Biochemist: What surface does this minibinder cover?

Structural biologist: A patch of loops and strands, rich in aromatic and charged side chains, on a carbohydrate-binding domain-containing protein from a Poribacteria bacterium. Every structure and binding outcome here is computed, not measured.

Biochemist: The target sequence is: MFMCVVSISFAGTWRDDFEDKDTKEWEIFNLNRQVEKWWINDDEAVGEIFEPGFWSLWMTGENNWQFYSVRCVVKLIDEKNDPPYFGLTLHDRGEEGGRYVFYVDYLRGFAVIEKWVANGGSVRQNFVAEKDVWYELNASVQLDPLDEELAVLEFSIKNADRKDGNPLVTLTAQDTDPIDKGQVSLAISNARVRYDNVEISGTNIPNGGPGKPFPVKPHAKLATSWGSIKKY

The starting binder, our first baseline, is: MSYEEFRKRSAEEKLRILQEKAKELEDEEPSLTERQKKALESLEAFLKTIDKFEDERELKRFFESNPGPVEYNLEIFE

Folding the sequences together gives this model.
Amino acid sequence: MFMCVVSISFAGTWRDDFEDKDTKEWEIFNLNRQVEKWWINDDEAVGEIFEPGFWSLWMTGENNWQFYSVRCVVKLIDEKNDPPYFGLTLHDRGEEGGRYVFYVDYLRGFAVIEKWVANGGSVRQNFVAEKDVWYELNASVQLDPLDEELAVLEFSIKNADRKDGNPLVTLTAQDTDPIDKGQVSLAISNARVRYDNVEISGTNIPNGGPGKPFPVKPHAKLATSWGSIKKY
Amino acid sequence: MSYEEFRKRSAEEKLRILQEKAKELEDEEPSLTERQKKALESLEAFLKTIDKFEDERELKRFFESNPGPVEYNLEIFE
């Protein structure tokens, strides 16, 4: 017999603003045996891979993180022989394979949500990015509260320097065979790219990360998790 | 074959398809556009790199980590 227990907790936010220059929370996911580099310069993460046709994933978080949102800012700095791609992975299963990728196709002018599994699909929307411009990426994977086998994926991009803050593009997708958990990565291909202000938020995301937390107002500190703790 | 059909193939079949496309593009090089020439160079470099893989599991994990659209994939598919 279960007793109904109601408790109050708040959703977690994990941040990295790269100001402490410590990168131990991040690891390169190197399946390609290629030379790739991630480092901190001027309080920004810099990623670089120019080996043709390869992606570099710089991963953080835990493999049991699930149903969260990621926000960051990103700037394409350089390209060489192949067209650049840059974005994020969510619910990244790492070495086991499988991930959701939220990225910009710079050459063809698309924003893309793609599922990297054997029978994965993609959706895309026109979006023309500019080199040397900061964009804010917002990506999320959420479970439908009424259908535990349905995930809803969202991706939006806005200019990070514009005050009005309206998205330049917004994409959604649904997945009836979801990848249900995994890590986060910064993901690039054929490019040098800068990232900053990574923020990962969700009910089971711990508060933390090496970045400084935003000031927490009283109403922002409180989140109800009573529905997820006990079921009847 | 479309790019979406390519993504459904096994890792060994994907590799074979890309190898065949590289040969086809190489034979047509004088008539390729600049983007197609870059796609051929990228595809050849990619094939050279993955030729060092020793087993099918490594190849499968690679295609699951790097299956996204790259120039050679989109320029060589309809």

With binder lysine 14 to glutamine and serine 65 to alanine, does it hold on as well?

Structural biologist: No, it is predicted to hold less well. Neither version has a reliable placement on the target, so contacts cannot explain why.

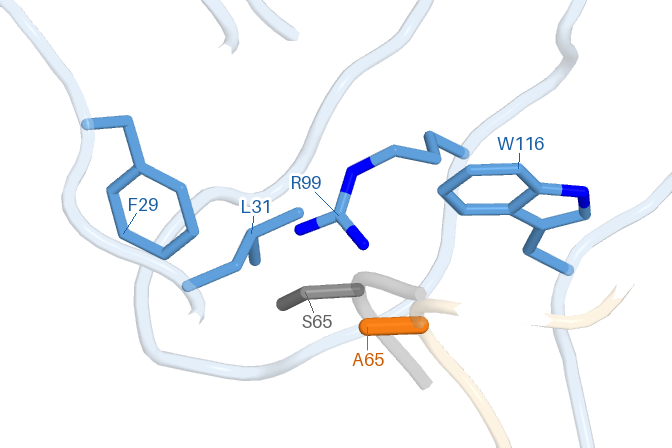
Serine 65 to alanine near target Leu31 and Trp116, with the old side chain gray, the new orange and target residues blue. Here and below, any dashes link polar atoms that lie close in one sampled model; the text goes by what most predictions agree on, which may be fewer bonds.

Biochemist: Will the target be bound less tightly after tyrosine 3 to leucine and serine 42 to threonine?

Structural biologist: Yes, less tightly in the prediction, with the placement still uncertain.

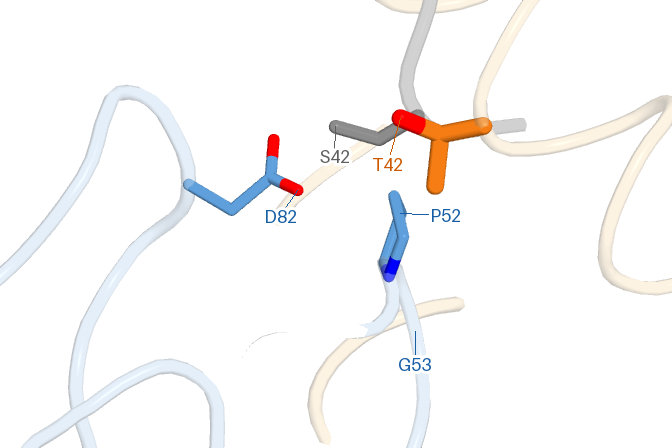
Serine 42 to threonine near target Pro52, Gly53 and Asp82.

Biochemist: Would leucine 74 to glycine, in helix 5, cost grip?

Structural biologist: Yes, the modelled grip loosens. Glycine may destabilize the helix, though no dependable contacts support an explanation.

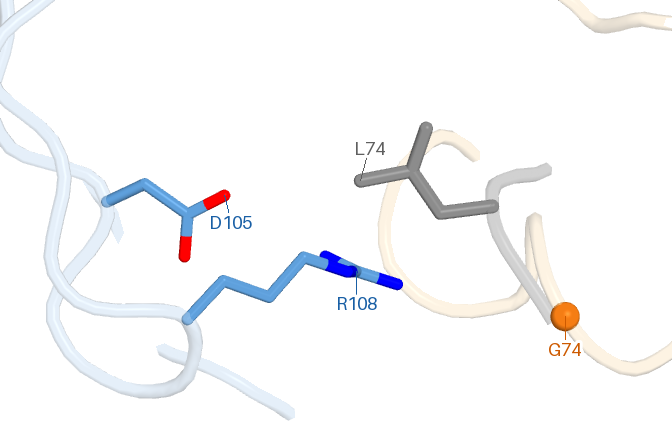
Leucine 74 to glycine near target Asp105 and Arg108.

Biochemist: Is the design with arginine 7 to alanine and glutamate 71 to aspartate predicted to bind better?

Structural biologist: No, predicted worse, again without a trustworthy pose to interpret.

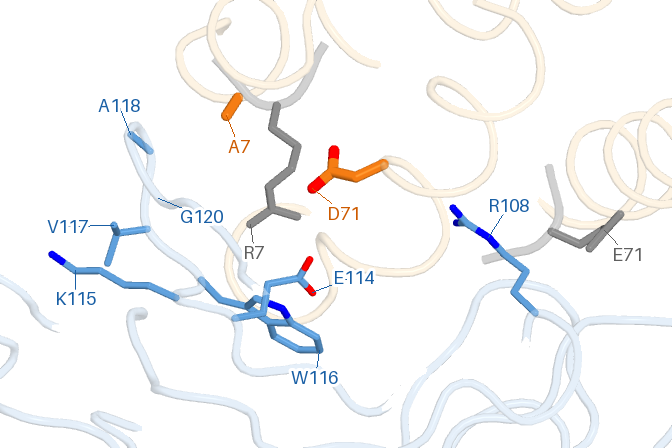
Arginine 7 to alanine and glutamate 71 to aspartate, with target Arg108 and Trp116.

Biochemist: Does it hold as well with arginine 7 to glutamine and leucine 74 to valine?

Structural biologist: No, its computed hold is weaker, and where it sits remains unclear.

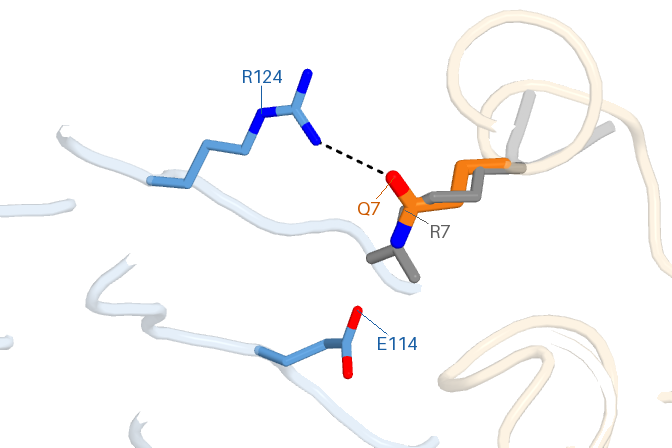
Arginine 7 to glutamine near target Glu114 and Arg124, with the old binder laid onto the new pose.

Biochemist: Is binding less tight after arginine 7 to lysine and lysine 38 to leucine?

Structural biologist: No, it is predicted about equally tight, with no settled pose. The start remains the baseline.

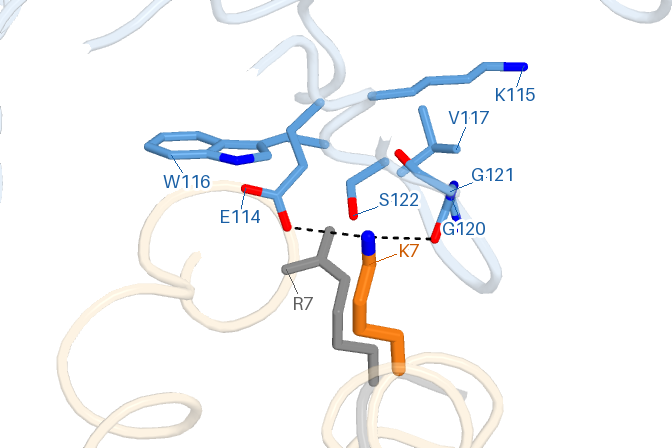
Arginine 7 to lysine near target Trp116 and Gly120.

Biochemist: Would it lose grip with glutamate 64 to isoleucine and proline 69 to arginine, in helices 4 and 5?

Structural biologist: Neither old residue has reliable contacts. The predicted grip tightens greatly, making this the baseline. Binder Ile64 rests against target Trp116, Val117 and Ala118, a hydrophobic patch that probably suits it better than a carboxylate. Binder Arg69 lies against target Gly53 and Tyr85 and hydrogen-bonds to Ser189. It also makes a backbone hydrogen bond to target Tyr85, which proline, lacking an amide hydrogen, might not allow. Either swap could drive the gain.

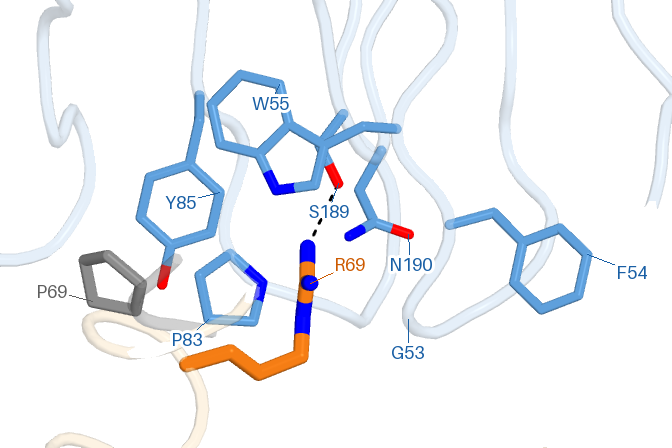
Proline 69 to arginine near target Gly53, Tyr85 and Ser189.

Biochemist: Binder Ala45, in helix 3, touches target Pro52. Is alanine 45 to glycine predicted better?

Structural biologist: Yes, predicted better, and it becomes the baseline. Gly45 only grazes that proline, while binder Lys52 and Glu54 gain salt bridges to target Glu51 and Arg33, respectively. Binder Arg69 loses its bond to target Ser189. Removing the methyl may let the helix settle differently.

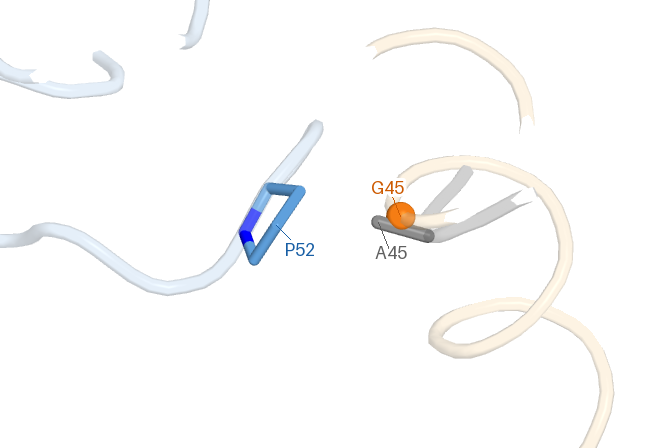
Alanine 45 to glycine beside target Pro52.

Biochemist: In that helix, Ser42 hydrogen-bonds to target Asp82, while Thr49 bonds to target Pro52's backbone and touches Phe54. Does the hold survive serine 42 to histidine and threonine 49 to valine?

Structural biologist: It is predicted far weaker. His42 bonds to target Asn81's backbone and leans on Asp82 and Pro83; Val49 keeps only the Phe54 contact. Both original hydrogen bonds disappear, and either loss could matter.

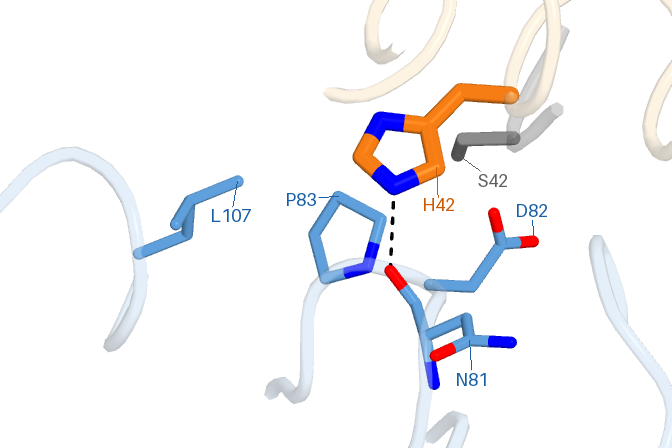
Serine 42 to histidine near target Asn81, Asp82 and Pro83.

Biochemist: Binder Arg69 now lies against target Asp82, Pro83 and Tyr85, salt-bridging the aspartate. Is binding less tight after arginine 69 to leucine?

Structural biologist: Yes, far less tight by prediction, and the pose becomes uncertain. Leucine cannot form that salt bridge, so hydrophobic bulk alone seems insufficient.

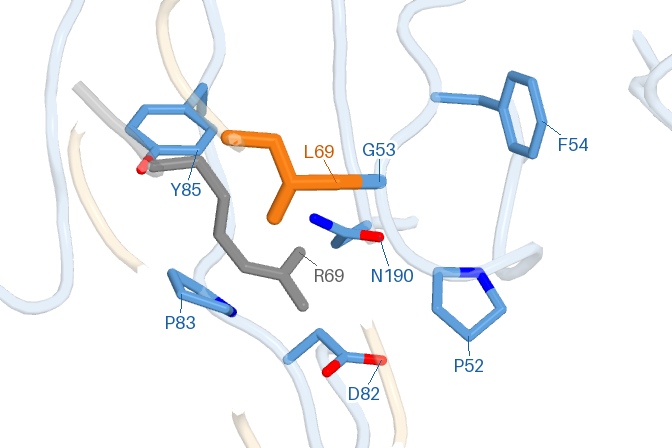
Arginine 69 to leucine near target Asp82, Pro83 and Tyr85.

Biochemist: Would threonine 49 to phenylalanine, beside target Pro52 and Phe54, lose grip?

Structural biologist: Yes, the modelled grip loosens sharply, leaving no reliable placement. The ring cannot make threonine's hydrogen bond and may be too large.

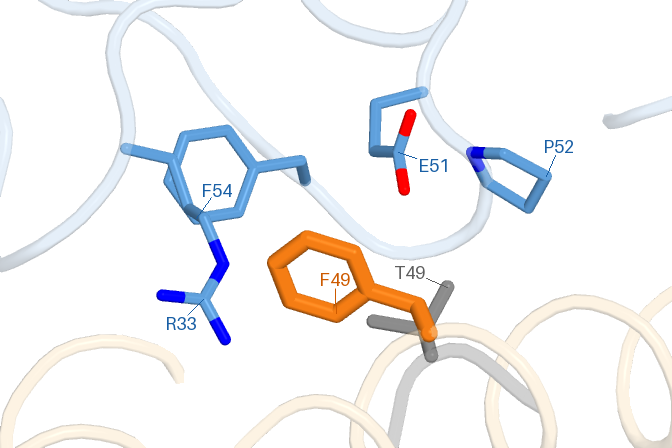
Threonine 49 to phenylalanine near target Pro52 and Phe54.

Biochemist: Binder Ser65 touches target Trp116 and makes a backbone hydrogen bond to Trp55. Is serine 65 to leucine, with arginine 69 to histidine at that salt bridge, predicted better?

Structural biologist: No, predicted far worse, with the pose unresolved. Leucine may crowd the tryptophans, and histidine is shorter than arginine and mostly neutral, but their effects cannot be separated.

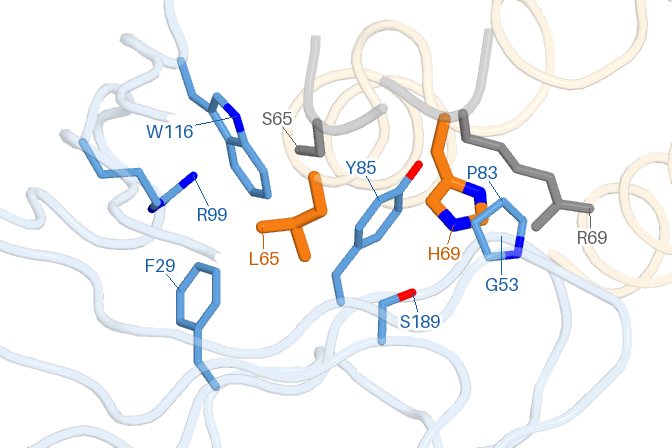
Arginine 69 to histidine and serine 65 to leucine, with target Tyr85 and Trp116.

Biochemist: Glu54, in a binder loop, pairs with target Arg33. Does glutamate 54 to isoleucine hold as well?

Structural biologist: No, its predicted hold is far weaker. Isoleucine merely brushes that arginine. The lost charge pairing probably outweighs the hydrogen bonds binder Arg69 gains to target Pro83 and Ser189.

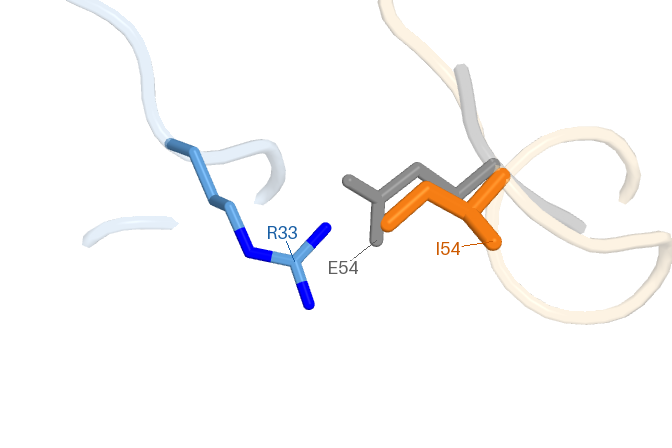
Glutamate 54 to isoleucine beside target Arg33.

Biochemist: Binder Phe62 rests on target Gly53 and Phe54, and binder Glu75 salt-bridges target Arg108. Is binding less tight after phenylalanine 62 to leucine and glutamate 75 to lysine?

Structural biologist: Yes, computed binding is far weaker. Leu62 scarcely reaches target Asn32 and Gly53, and Lys75 has no lasting partner. Poorer packing and a positive charge near target Arg108 could both contribute.

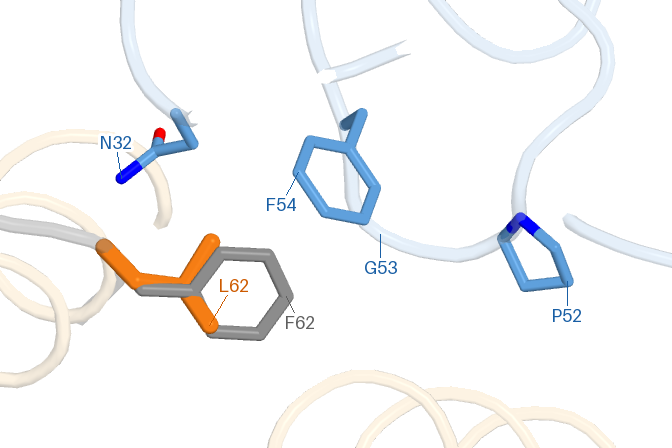
Phenylalanine 62 to leucine near target Asn32, Gly53 and Phe54.

Biochemist: Would it lose grip with threonine 49 to asparagine and aspartate 51 to alanine?

Structural biologist: Binder Thr49 meets target Pro52 and Phe54, whereas binder Asp51 has no steady partner. The predicted grip tightens, so both swaps join the baseline. Asn49 keeps threonine's hydrogen bond and packing, and Ala51 remains unengaged. Binder Asn66 gains a hydrogen bond to target Trp55, while binder Lys52 loses its salt bridge. These mixed changes single out neither swap.

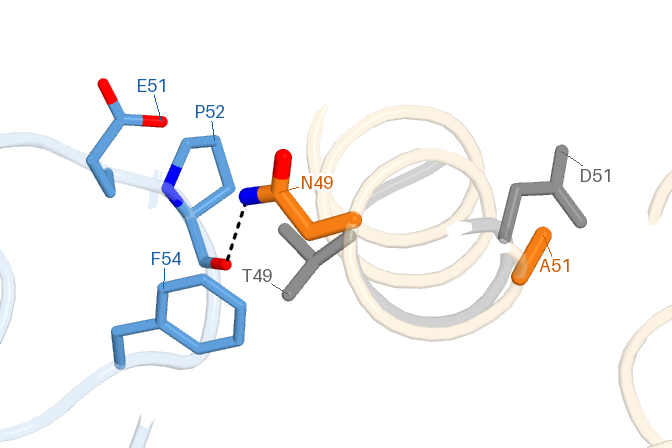
Threonine 49 to asparagine and aspartate 51 to alanine, with target Glu51, Pro52 and Phe54.

Biochemist: In helix 5, Pro67 touches target Glu114, and binder Gly68's backbone bonds to target Arg108. Is proline 67 to alanine with glycine 68 to serine predicted better?

Structural biologist: No, predicted comparable, so the baseline stays. Ser68 adds hydrogen bonds to target Tyr85 and Asp105, perhaps offset by Ala67's fainter contact and the loss of binder Asn66's bond to target Trp55.

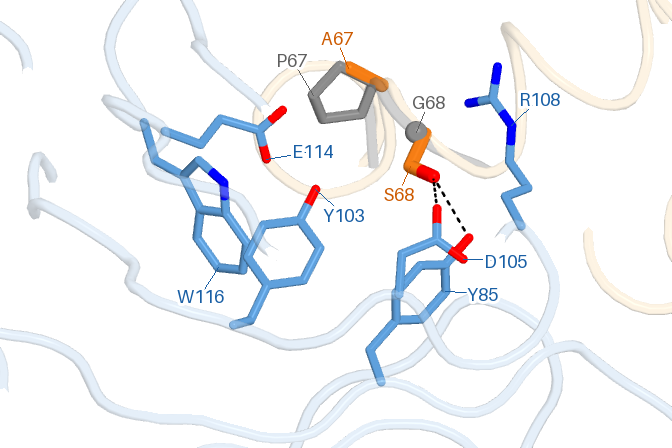
Glycine 68 to serine and proline 67 to alanine, with target Tyr85, Asp105 and Glu114.

Biochemist: Binder Glu71 salt-bridges target Arg108 and Arg124. With glycine 68 to serine and glutamate 71 to aspartate, does it hold as well?

Structural biologist: No, the modelled hold is far weaker. Asp71 keeps both bridges, and Ser68 bonds to target Tyr103 and Glu114, but hydrogen bonds to target Asn81 and Trp55 vanish elsewhere. The shorter acid may pull the binder out of position, though the contacts do not settle this.

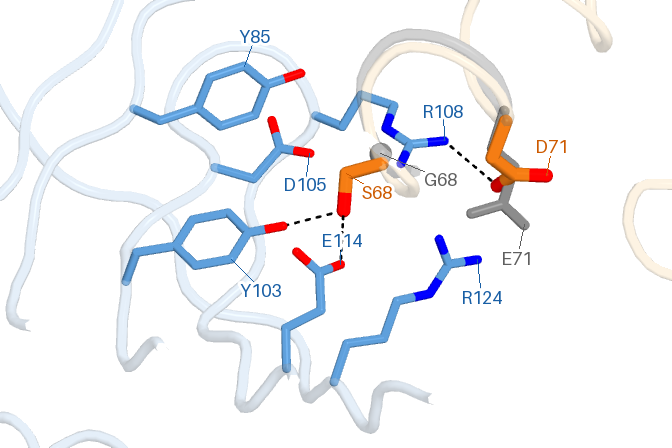
Glycine 68 to serine and glutamate 71 to aspartate, with target Tyr103, Arg108, Glu114 and Arg124.

Biochemist: Which design is best overall?

Structural biologist: The one carrying Gly45, Asn49, Ala51, Ile64 and Arg69, predicted to bind far better than the start, with a confidently modelled interface.

Its sequence is: MSYEEFRKRSAEEKLRILQEKAKELEDEEPSLTERQKKALESLEGFLKNIAKFEDERELKRFFISNPGRVEYNLEIFE

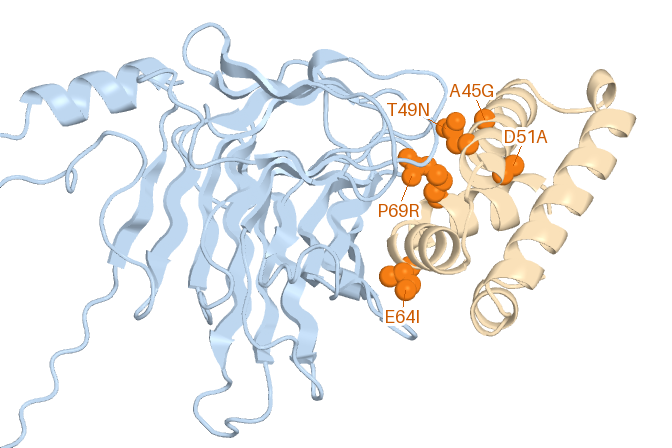
The final complex, with the target pale blue, the binder pale orange and side chains that differ from the start as orange spheres.

Biochemist: What does this target want from a binder?

Structural biologist: The predictions favor a hydrophobic side chain at binder position 64, against target Trp116, Val117 and Ala118, and arginine at 69, reaching target Asp82 and Tyr85. Around them, they favor glycine at 45, a compact hydrogen-bonding residue at 49, and keeping binder Ser42, Phe62 and Ser65, although evidence for those three and Ile64 comes from paired swaps.

Binder glutamates meet the target's arginines: Glu71 and Glu75 at Arg108, Glu71 also at Arg124, and Glu58 at Arg33. Binder Glu54 seems worth keeping too, though it is not among the final contacts. The predictions disfavor leucine at 69, a bulky ring at 49, and trading the interface's salt bridges or hydrogen bonds for hydrophobic bulk.